A nanobody on a dinoflagellate protein-tyrosine phosphatase: side chains and their fit at the interface

A tryptophan on a helix is the most conspicuous residue of the site studied here, a broad aromatic surface among smaller greasy side chains. It belongs to a protein-tyrosine phosphatase from Dinophyceae, the dinoflagellates, shown as a sequence that may be one domain of the full protein. Enzymes of this family remove phosphate groups from tyrosine residues. The binder is a nanobody, a single antibody domain that meets its target mainly through three loops, CDR1, CDR2 and CDR3.

Target sequence: MLSWCKRACFEDDGVHYLRVPVRDEQGADLLTHLGDAVDFIDSALAAGGVVLVHCKHGQSRSASVVAAWLMKANGWNPQQSLAHLKHCRPRVSPNCGFLRQLELFYESLS

Starting nanobody sequence: QVQLQESGGGSVQPGGSLTLSCAASGYTSYILMFGWFRQAPGKENEGVAAIYSGSGSATYADSVKGRFTISRDNAKDTVYLRMNSLKPEDTAIYYCASFHLNADTFRFFSYWGQGTQVTVSS

Computed backbone of the complex, before any changes:
């Protein structure tokens, strides 16, 4: 789930949500949602918002979305992006299916 | 932690040009995206242009496409907005912002400059 609010938002009415309904399973289709998730982050930031990316454990689904954004923003490959996140948040551990989907997303950015 | 300083604002006639500058200082090594935003009197803040600091990709609001160009100096933490073919509706306070990721919490956050006035009128 992604959420954002306008710059000075301490009001409940200012929060926008994007739900990414993907289970943390090797066969789950995350890839078809990554473009929308990255666009959600970009649109919120361009509107001056603060964005939070979260999932139940912060290890696989949310980490994969943040890694996808980093690949677009920094030009990093999936390994570089995940290494950065794992350094900052050691529990980061996307499942093998998501790792493969991140590679496919990276190829689409070039 | 990051300080942003805009410059280059001023008054111009319709059809004129201005270039805004935004100098970033402080802990700038983790800036992921820069943006230019504007706020006209009585209106909400709107995004004008954004640039990813690593990849260099840029995006623009529809109202400024083809007239405005965002760019970044690779040797400095400085971002520019070149504004051509200015119209009275471009009159606003223009803000520079930098956007960052807190990888501990997966939260994106921002720092903002103080703004520079651009006035387009005869």
């Amino acid at each position: 789930m992604l959420s954002w609010c306008k710059r000075a938002c301490f009001e409940d009415d200012g929060v926008h949500y994007l739900r990414v309904p993907v289970r943390d399973e090797q066969g789950a289709d995350l890839l078809t949602h990554l473009g929308d998730a990255v666009d959600f982050i970009d649109s919120a930031l361009a509107a001056g918002g603060v964005v939070l990316v979260h999932c139940k454990h912060g290890q696989s689904r949310s980490a994969s979305v943040v890694a996808a954004w980093l690949m677009k923003a920094n030009g990093w490959n999936p390994q570089q992006s995940l290494a950065h996140l794992k350094h900052c948040r050691p529990r980061v551990s996307p499942n093998c299916g998501f790792l493969r989907q991140l590679e496919l997303f990276y190829e689409s950015l070039s | 932690q990051v300080q942003l300083q805009e410059s280059g604002g001023g008054s111009v006639q319709p059809g004129g040009s201005l270039t805004l500058s935004c100098a970033a200082s402080g802990y700038t090594s983790y800036i992921l995206m820069f943006g230019w935003f504007r706020q006209a009197p009585g209106k909400e803040n709107e995004g004008v242009a954004a640039i990813y600091s690593g990849s260099g990709s840029a995006t623009y609001a529809d109202s400024v496409k083809g007239r405005f160009t965002i760019s970044r100096d690779n040797a400095k933490d400085t971002v520019y907005l070149r504004m051509n073919s200015l119209k009275p509706e471009d009159t606003a306070i223009y803000y520079c912002a930098s956007f960052h990721l807190n990888a501990d919490t997966f939260r994106f956050f921002s720092y903002w400059g103080q703004g520079t006035q651009v006035t387009v009128s005869s």

Residues are numbered sequentially along each chain as shown, not by an antibody scheme. The tryptophan is the target's Trp69. Around it lie the target's Ile41, Leu45, Val66 and Leu70, with the strand Val50 to Val53 alongside. The polar edge of the site includes the target's Asp42, Lys72, Asn74 and Arg89. In the starting model, the nanobody's CDR3 covers the strand and the greasy centre, while CDR1 and CDR2 lie along the helices. On the framework, the nanobody's Glu44 forms a salt bridge with the target's Lys6.

The structures are models, and computation alone decides whether a mutation is said to strengthen, weaken or preserve binding; nothing here is measured. Each round mutates the parent sequence, meaning the best design so far, which at first is the starting nanobody.

The first round combines Leu32Tyr in CDR1 with Arg107Gln in CDR3. In the parent sequence, Leu32 lies against the target's Trp69 and Leu70, and Arg107 against its Val50. The pair is predicted to be harmless, with no real gain, and the parent sequence is kept. Tyr32 holds both of its predecessor's contacts and adds Asn74 and a hydrogen bond to His84, while Gln107 still touches Val50. The extra polar contacts probably bring too little to shift the overall balance.

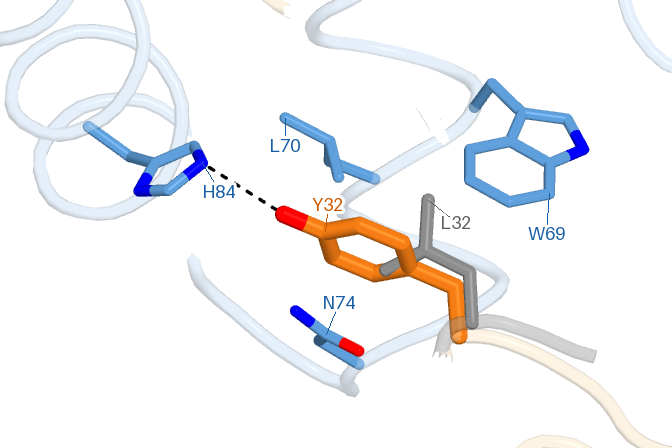
Close-up of Leu32Tyr, with the old side chain in gray, the new one in orange and the target's Trp69, Leu70, Asn74 and His84 in blue. Dashes in these pictures mark polar contacts in a single prediction; a bond that most other predictions lack is treated as absent in the text.

The second round changes two CDR3 phenylalanines, Phe99Trp and Phe106Leu. Phe99 touches the target's Leu45. Phe106 is more deeply engaged: its backbone pairs with that of Val53, and its ring meets Val53, Ser62, Ala63, Val66 and Arg89. Predicted affinity is lower with both mutations, so the parent sequence stands. Neither new residue is placed with confidence, which leaves no contacts to compare. Leucine lacks the flat aromatic face of phenylalanine, a possible part of the loss, but the effect of Trp99 cannot be separated from it.

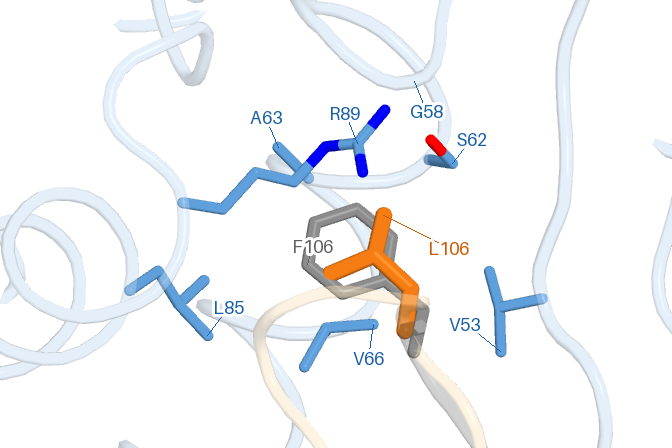
Close-up of Phe106Leu, with the target's Val53, Gly58, Ser62, Ala63, Val66, Leu85 and Arg89 drawn.

Phe106Leu returns in the next round, now beside Ser55Glu in CDR2. The side chain of Ser55 hydrogen-bonds to the backbone of the target's Lys72, and its own backbone pairs with that of Ala73. Computed binding goes down, and the parent sequence is again retained. Glu55 loses both hydrogen bonds and only grazes Asn74 and Gly75. Leu106 keeps the backbone pairing with Val53 but no longer packs against Val53 or Ala63. Small gains by Phe99 on Gly48 and Arg107 on Leu52 do not make up for this. The likely reason is lost hydrogen bonding at one position, lost aromatic surface at the other, or both.

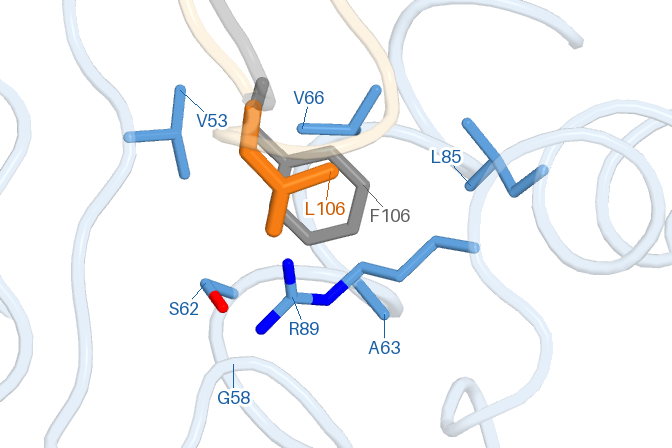
Close-up of Phe106Leu, here tested with Ser55Glu, with the target's Val53, Gly58, Ser62, Ala63, Val66, Leu85 and Arg89 drawn.

A gentler pair follows: Ser55Thr in CDR2 and Ala103Val in CDR3. Ser55 makes the hydrogen bonds just described, and Ala103 rests on the target's Cys88. Together the two mutations are predicted to be helpful, and the design carrying both becomes the parent sequence. Thr55 keeps the backbone pairing with Ala73 and reaches Asn74, though it gives up the bond to Lys72. Val103 touches Leu85 as well as Cys88, and its backbone hydrogen-bonds to Arg89. Each new side chain is slightly larger and greasier than the old one, which probably improves the fit, but the round does not show which of them matters more.

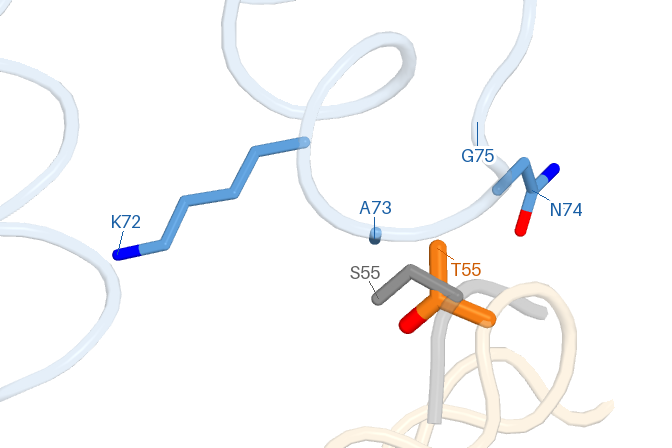
Close-up of Ser55Thr, with the target's Lys72, Ala73, Asn74 and Gly75 drawn.

Attention now moves to the centre of CDR3 with a single mutation, Phe108Val. Phe108 sits among the target's Ile41, Leu45, Val51 and Trp69, and its backbone pairs with that of Val51. Predicted affinity falls sharply, and the mutation is dropped. The model no longer places residue 108 with confidence. Valine is greasy too, but much smaller and not aromatic, so it probably leaves part of this pocket unfilled.

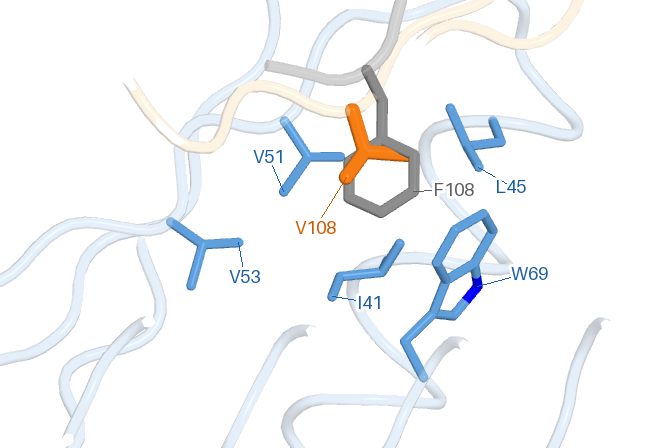
Close-up of Phe108Val, with the target's Ile41, Leu45, Val51, Val53 and Trp69 drawn.

Two CDR2 mutations come next, Tyr52Leu and Gly54Glu. Tyr52 hydrogen-bonds to the target's Asp42 and lies against Trp69, Lys72 and Ala73, whereas Gly54 has only slight contact with Ala73 and Asn74. The pair is predicted to be very harmful, and the parent sequence is unchanged. Neither residue is confidently positioned. Leucine cannot replace the hydrogen bond to Asp42, which may explain some of the loss, though Glu54 could be equally responsible.

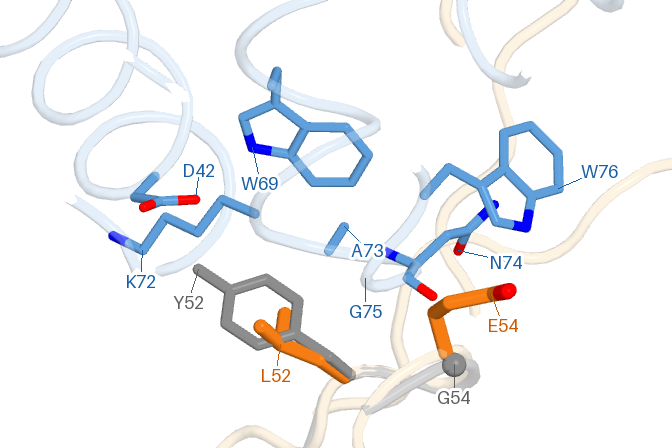
Close-up of Tyr52Leu and Gly54Glu laid onto the parent's pose, with the target's Asp42, Trp69, Lys72, Ala73, Asn74, Gly75 and Trp76 drawn.

Position 108 is then tested with a far closer relative, Phe108Tyr, which keeps the ring and adds a hydroxyl group. The old residue's surroundings are those already described: Ile41, Leu45, Val51 and Trp69 of the target. Even so, computed binding drops steeply, and Phe108 stays. Tyr108 retains every one of those contacts, along with the backbone pairing, and adds Val53. A few contacts elsewhere disappear, among them Thr55 on Asn74 and Phe106 on Leu85. The contacts alone do not account for so large a loss; a polar hydroxyl in greasy surroundings is a plausible cost.

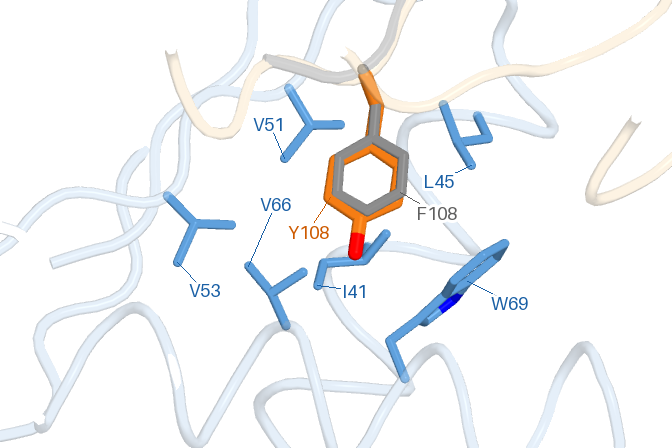
Close-up of Phe108Tyr, with the target's Ile41, Leu45, Val51, Val53, Val66 and Trp69 drawn.

The following round pairs Thr55Trp with Phe106His. Thr55 pairs with the backbone of the target's Ala73 and touches Asn74. Phe106 packs against Val53, Ser62, Ala63, Val66, Leu85 and Arg89. With both replaced, predicted affinity is much lower, and neither mutation is carried forward. No reliable placement emerges for either new residue. Histidine is smaller and more polar than phenylalanine, a poor match for the greasy part of this surface, while tryptophan is far bulkier than threonine; the loss cannot be assigned to one or the other.

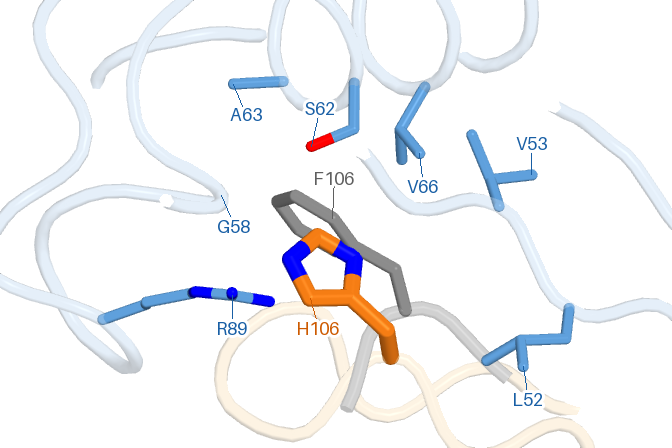
Close-up of Phe106His laid onto the parent's pose, with the target's Leu52, Val53, Gly58, Ser62, Ala63, Val66 and Arg89 drawn.

Phe108Arg, tested alone, exchanges the central phenylalanine for a long, positively charged side chain. What is at stake is again the packing against the target's Ile41, Leu45, Val51 and Trp69. The mutation is predicted to be severely harmful, and the parent sequence remains. Arg108 has no confident position in the model. A charge placed among mostly greasy side chains is likely to be costly.

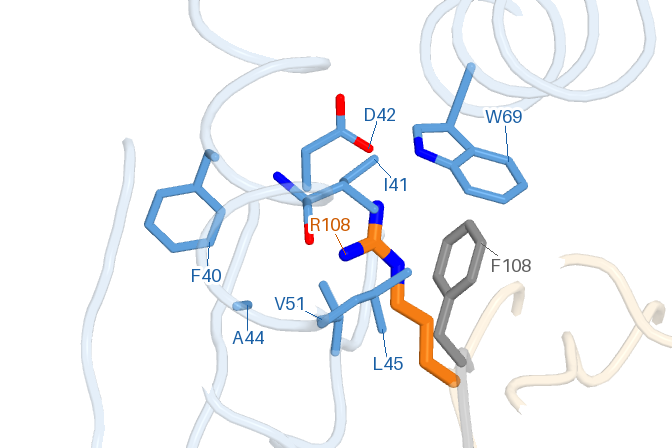
Close-up of Phe108Arg laid onto the parent's pose, with the target's Phe40, Ile41, Asp42, Ala44, Leu45, Val51 and Trp69 drawn.

The next round returns to position 106 with Phe106Tyr and adds Ser110Gly, also in CDR3. Phe106 has the broad contacts listed above, and Ser110 only brushes the target's Arg7. Computed binding is essentially level, so the pair is harmless but not adopted. Tyr106 keeps most of the packing, loses Leu85, and gains Gly58, including a side-chain hydrogen bond to its backbone. Gly110 has no steady contact. Elsewhere, Leu32 moves off Leu70 and Thr55 loses its backbone pairing with Ala73, losses that may offset the new bond.

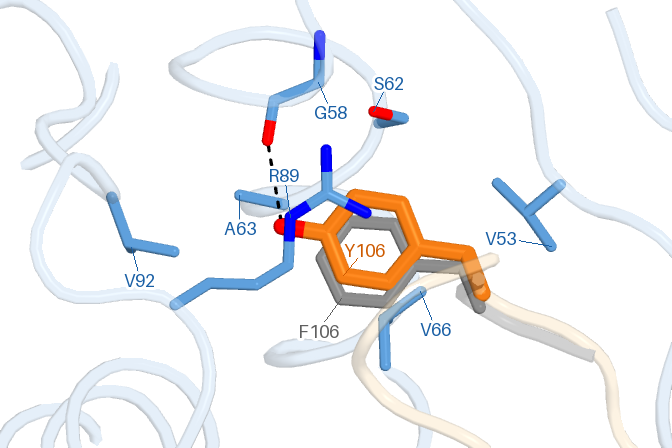
Close-up of Phe106Tyr, with the target's Val53, Gly58, Ser62, Ala63, Val66, Arg89 and Val92 drawn.

In CDR1, Met33Leu swaps one greasy side chain for another of similar size. Met33 touches the target's Leu45. Despite the modest change, predicted affinity falls a long way, and Met33 is kept. The model gives Leu33 no dependable position. Leucine is branched where methionine is long and flexible, so shape may matter here, but the contacts do not explain the size of the effect.

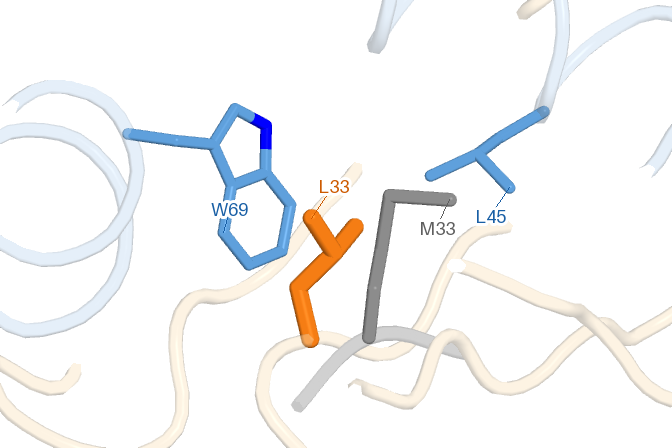
Close-up of Met33Leu, with the target's Leu45 and Trp69 drawn.

Another CDR3 pair follows, Asp104Ser with Phe106Trp. The backbone of Asp104 hydrogen-bonds to the target's Arg89, and Phe106 fills its usual place against Val53, Ser62, Ala63, Val66, Leu85 and Arg89. Predicted affinity rises, and both mutations enter the parent sequence. Ser104 keeps the backbone bond to Arg89. Trp106 retains all of the old contacts and adds Gly58 and Val92, with a side-chain hydrogen bond to the backbone of Gly58. The larger aromatic surface is the likeliest source of the gain, though a contribution from Ser104 cannot be excluded.

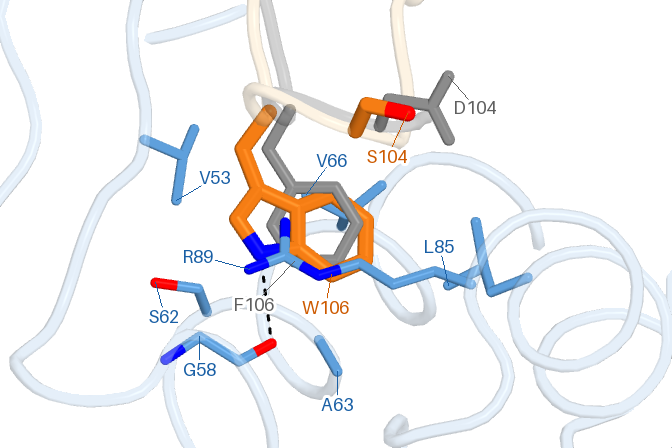
Close-up of Phe106Trp and Asp104Ser, with the target's Val53, Gly58, Ser62, Ala63, Val66, Leu85 and Arg89 drawn.

Back in CDR2, Gly54Glu is tried again, this time with Thr55Gly. Gly54 still makes only light contact with the target's Ala73 and Asn74. Thr55 bonds to the backbone of Ala73 through both its backbone and its side chain, and touches Asn74. The double mutation is predicted to be strongly harmful, leaving the parent sequence as it was. Neither residue settles into a trusted position. Glycine has no side chain with which to replace threonine's contacts, but the added bulk and charge of Glu54 may weigh just as much.

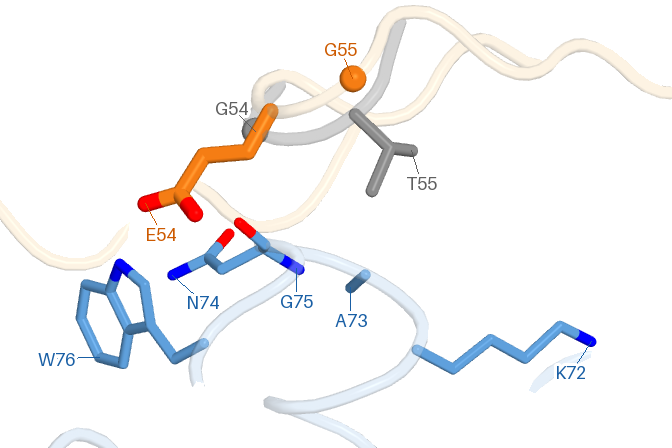
Close-up of Thr55Gly and Gly54Glu laid onto the parent's pose, with the target's Lys72, Ala73, Asn74, Gly75 and Trp76 drawn.

Ser104Gly and Trp106Val then revise the two newest CDR3 residues. Ser104 contributes its backbone bond to the target's Arg89, and Trp106 the wide packing from Val53 to Val92 together with the bond to Gly58. Computed binding goes down heavily, and the parent sequence is preserved. Gly104 still bonds to Arg89, but Val106 touches only Val53, where the backbone pairing also survives. Val103 loses its own backbone bond to Arg89. The small side chain at 106 probably gives up too much surface, although Gly104 may add to the harm.

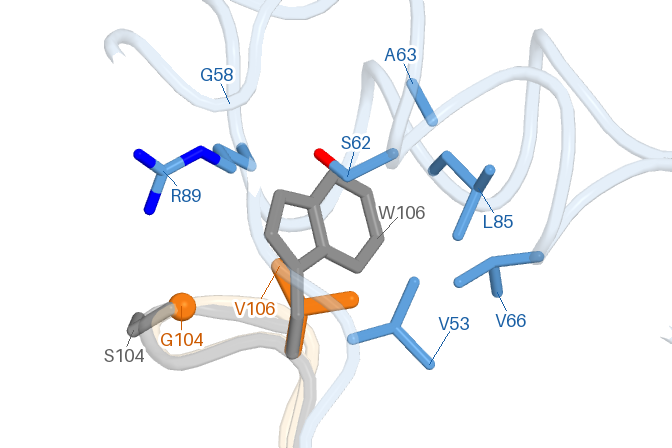
Close-up of Trp106Val and Ser104Gly, with the target's Val53, Gly58, Ser62, Ala63, Val66, Leu85 and Arg89 drawn.

Gly54Arg tests position 54 by itself, with a long, positively charged side chain. The parent glycine has nothing beyond its slight contact with the target's Ala73 and Asn74. Predicted affinity is far lower, and the mutation is rejected. Arg54 does reach Asn74 and Trp76. Meanwhile, Leu32 loses Leu70, Tyr52 loses Trp69, and Thr55 loses its backbone pairing with Ala73. The large side chain probably crowds a tight spot and disturbs its neighbours.

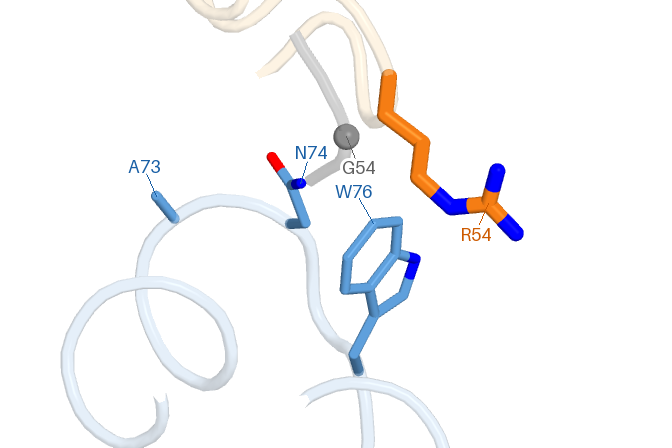
Close-up of Gly54Arg, with the target's Ala73, Asn74 and Trp76 drawn.

The next pair is Tyr52Asp in CDR2 and Arg107Leu in CDR3. Tyr52 hydrogen-bonds to the target's Asp42 and packs on Trp69, Lys72 and Ala73, while Arg107 touches Val50. Together they are predicted to be badly harmful, and the parent sequence continues unaltered. Neither replacement is modelled with confidence. An aspartate at 52 would bring a negative charge towards the target's own Asp42, a likely source of repulsion, but the part played by Leu107 remains unknown.

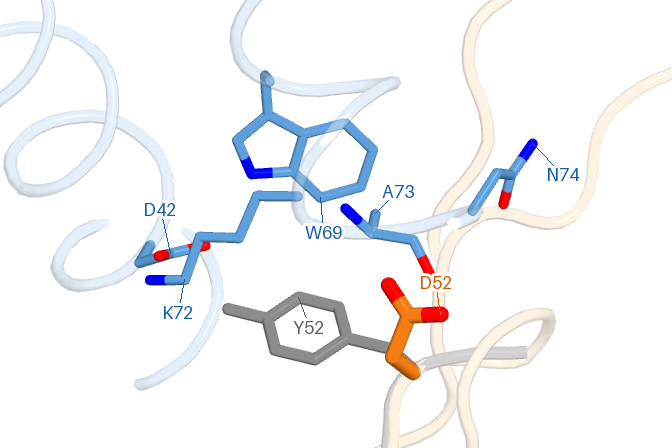
Close-up of Tyr52Asp laid onto the parent's pose, with the target's Asp42, Trp69, Lys72, Ala73 and Asn74 drawn.

Tyr52Lys gives the same position the opposite charge, with no second mutation. The tyrosine's hydrogen bond to Asp42 and its packing on Trp69, Lys72 and Ala73 are all exposed to the change. Predicted affinity is higher, and Lys52 joins the parent sequence. It forms a salt bridge with Asp42 and keeps Ala73, but gives up Trp69 and Lys72. Nearby, the nanobody's Tyr30 now packs against Asn74, while Leu32 loses Leu70. The attraction between opposite charges probably outweighs the lost aromatic packing.

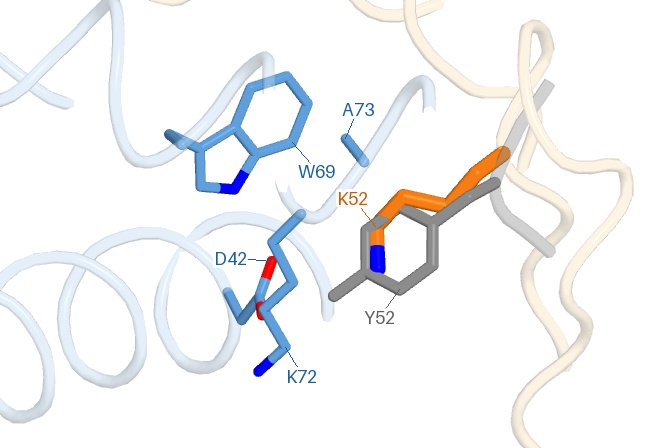
Close-up of Tyr52Lys, with the target's Asp42, Trp69, Lys72 and Ala73 drawn.

Leu32Arg brings a positive charge to CDR1. In the current parent sequence, Leu32 rests against the target's Trp69 alone. The mutation is predicted to be highly harmful, and Leu32 is retained. The model offers no confident placement for Arg32. Exchanging a greasy side chain for a charged one probably sacrifices the packing on Trp69 without securing a partner for the charge.

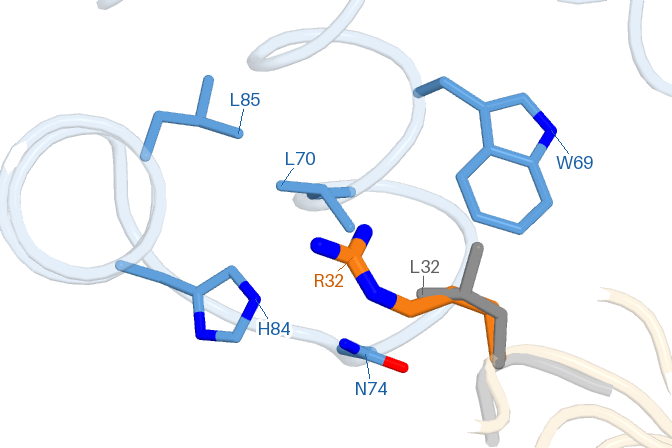
Close-up of Leu32Arg laid onto the parent's pose, with the target's Trp69, Leu70, Asn74, His84 and Leu85 drawn.

The best design overall is therefore the parent sequence that gained Lys52. It differs from the starting nanobody by Tyr52Lys, Ser55Thr, Ala103Val, Asp104Ser and Phe106Trp, and its predicted affinity is far higher than the starting design's. Its interface is modelled with confidence.

Best nanobody sequence: QVQLQESGGGSVQPGGSLTLSCAASGYTSYILMFGWFRQAPGKENEGVAAIKSGTGSATYADSVKGRFTISRDNAKDTVYLRMNSLKPEDTAIYYCASFHLNVSTWRFFSYWGQGTQVTVSS

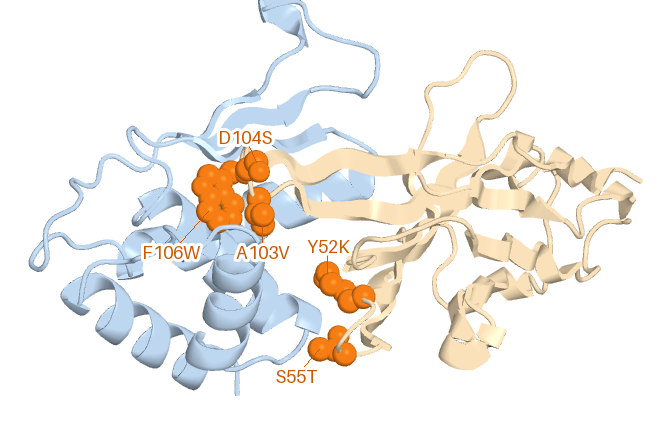
The whole complex of the best design, with the target in pale blue, the binder in pale orange and the side chains that differ from the start as orange spheres.

Taken together, the predictions favor a binder that fills the greasy centre of this target with aromatic side chains and saves its charges for the rim. Position 108 of the nanobody is the strictest: among the target's Ile41, Leu45, Val51 and Trp69 it calls for phenylalanine, and valine, arginine and even tyrosine are each predicted to be very costly alone. Position 106 favors a large aromatic residue. Tryptophan accompanies a gain, tyrosine is neutral, and leucine, histidine and valine accompany losses, although every one of these was tested with a partner.

Position 52 faces the target's Asp42 and favors lysine, the clearest single improvement; leucine and aspartate fare badly there, each in company with another mutation. Position 54 is best left as glycine, since arginine alone is very harmful and glutamate appears only in failing pairs. Beside it, position 55 seems to suit a small side chain able to hydrogen-bond, such as threonine, rather than glutamate, tryptophan or glycine, again with the doubt that paired mutations bring.

In CDR1, the predictions favor keeping Met33 against the target's Leu45 and an uncharged side chain at 32 against Trp69, where leucine serves well, tyrosine appears tolerable and arginine does not. Valine at 103 and serine at 104 belong to successful pairs, but their separate value is unproven. The framework salt bridge between the nanobody's Glu44 and the target's Lys6 is present from the start and never tested, so keeping it is simply the cautious choice. Above all, a binder for this site should avoid charge or lost bulk in the greasy centre, a negative charge facing Asp42, and large side chains where CDR2 turns tightly against the helix.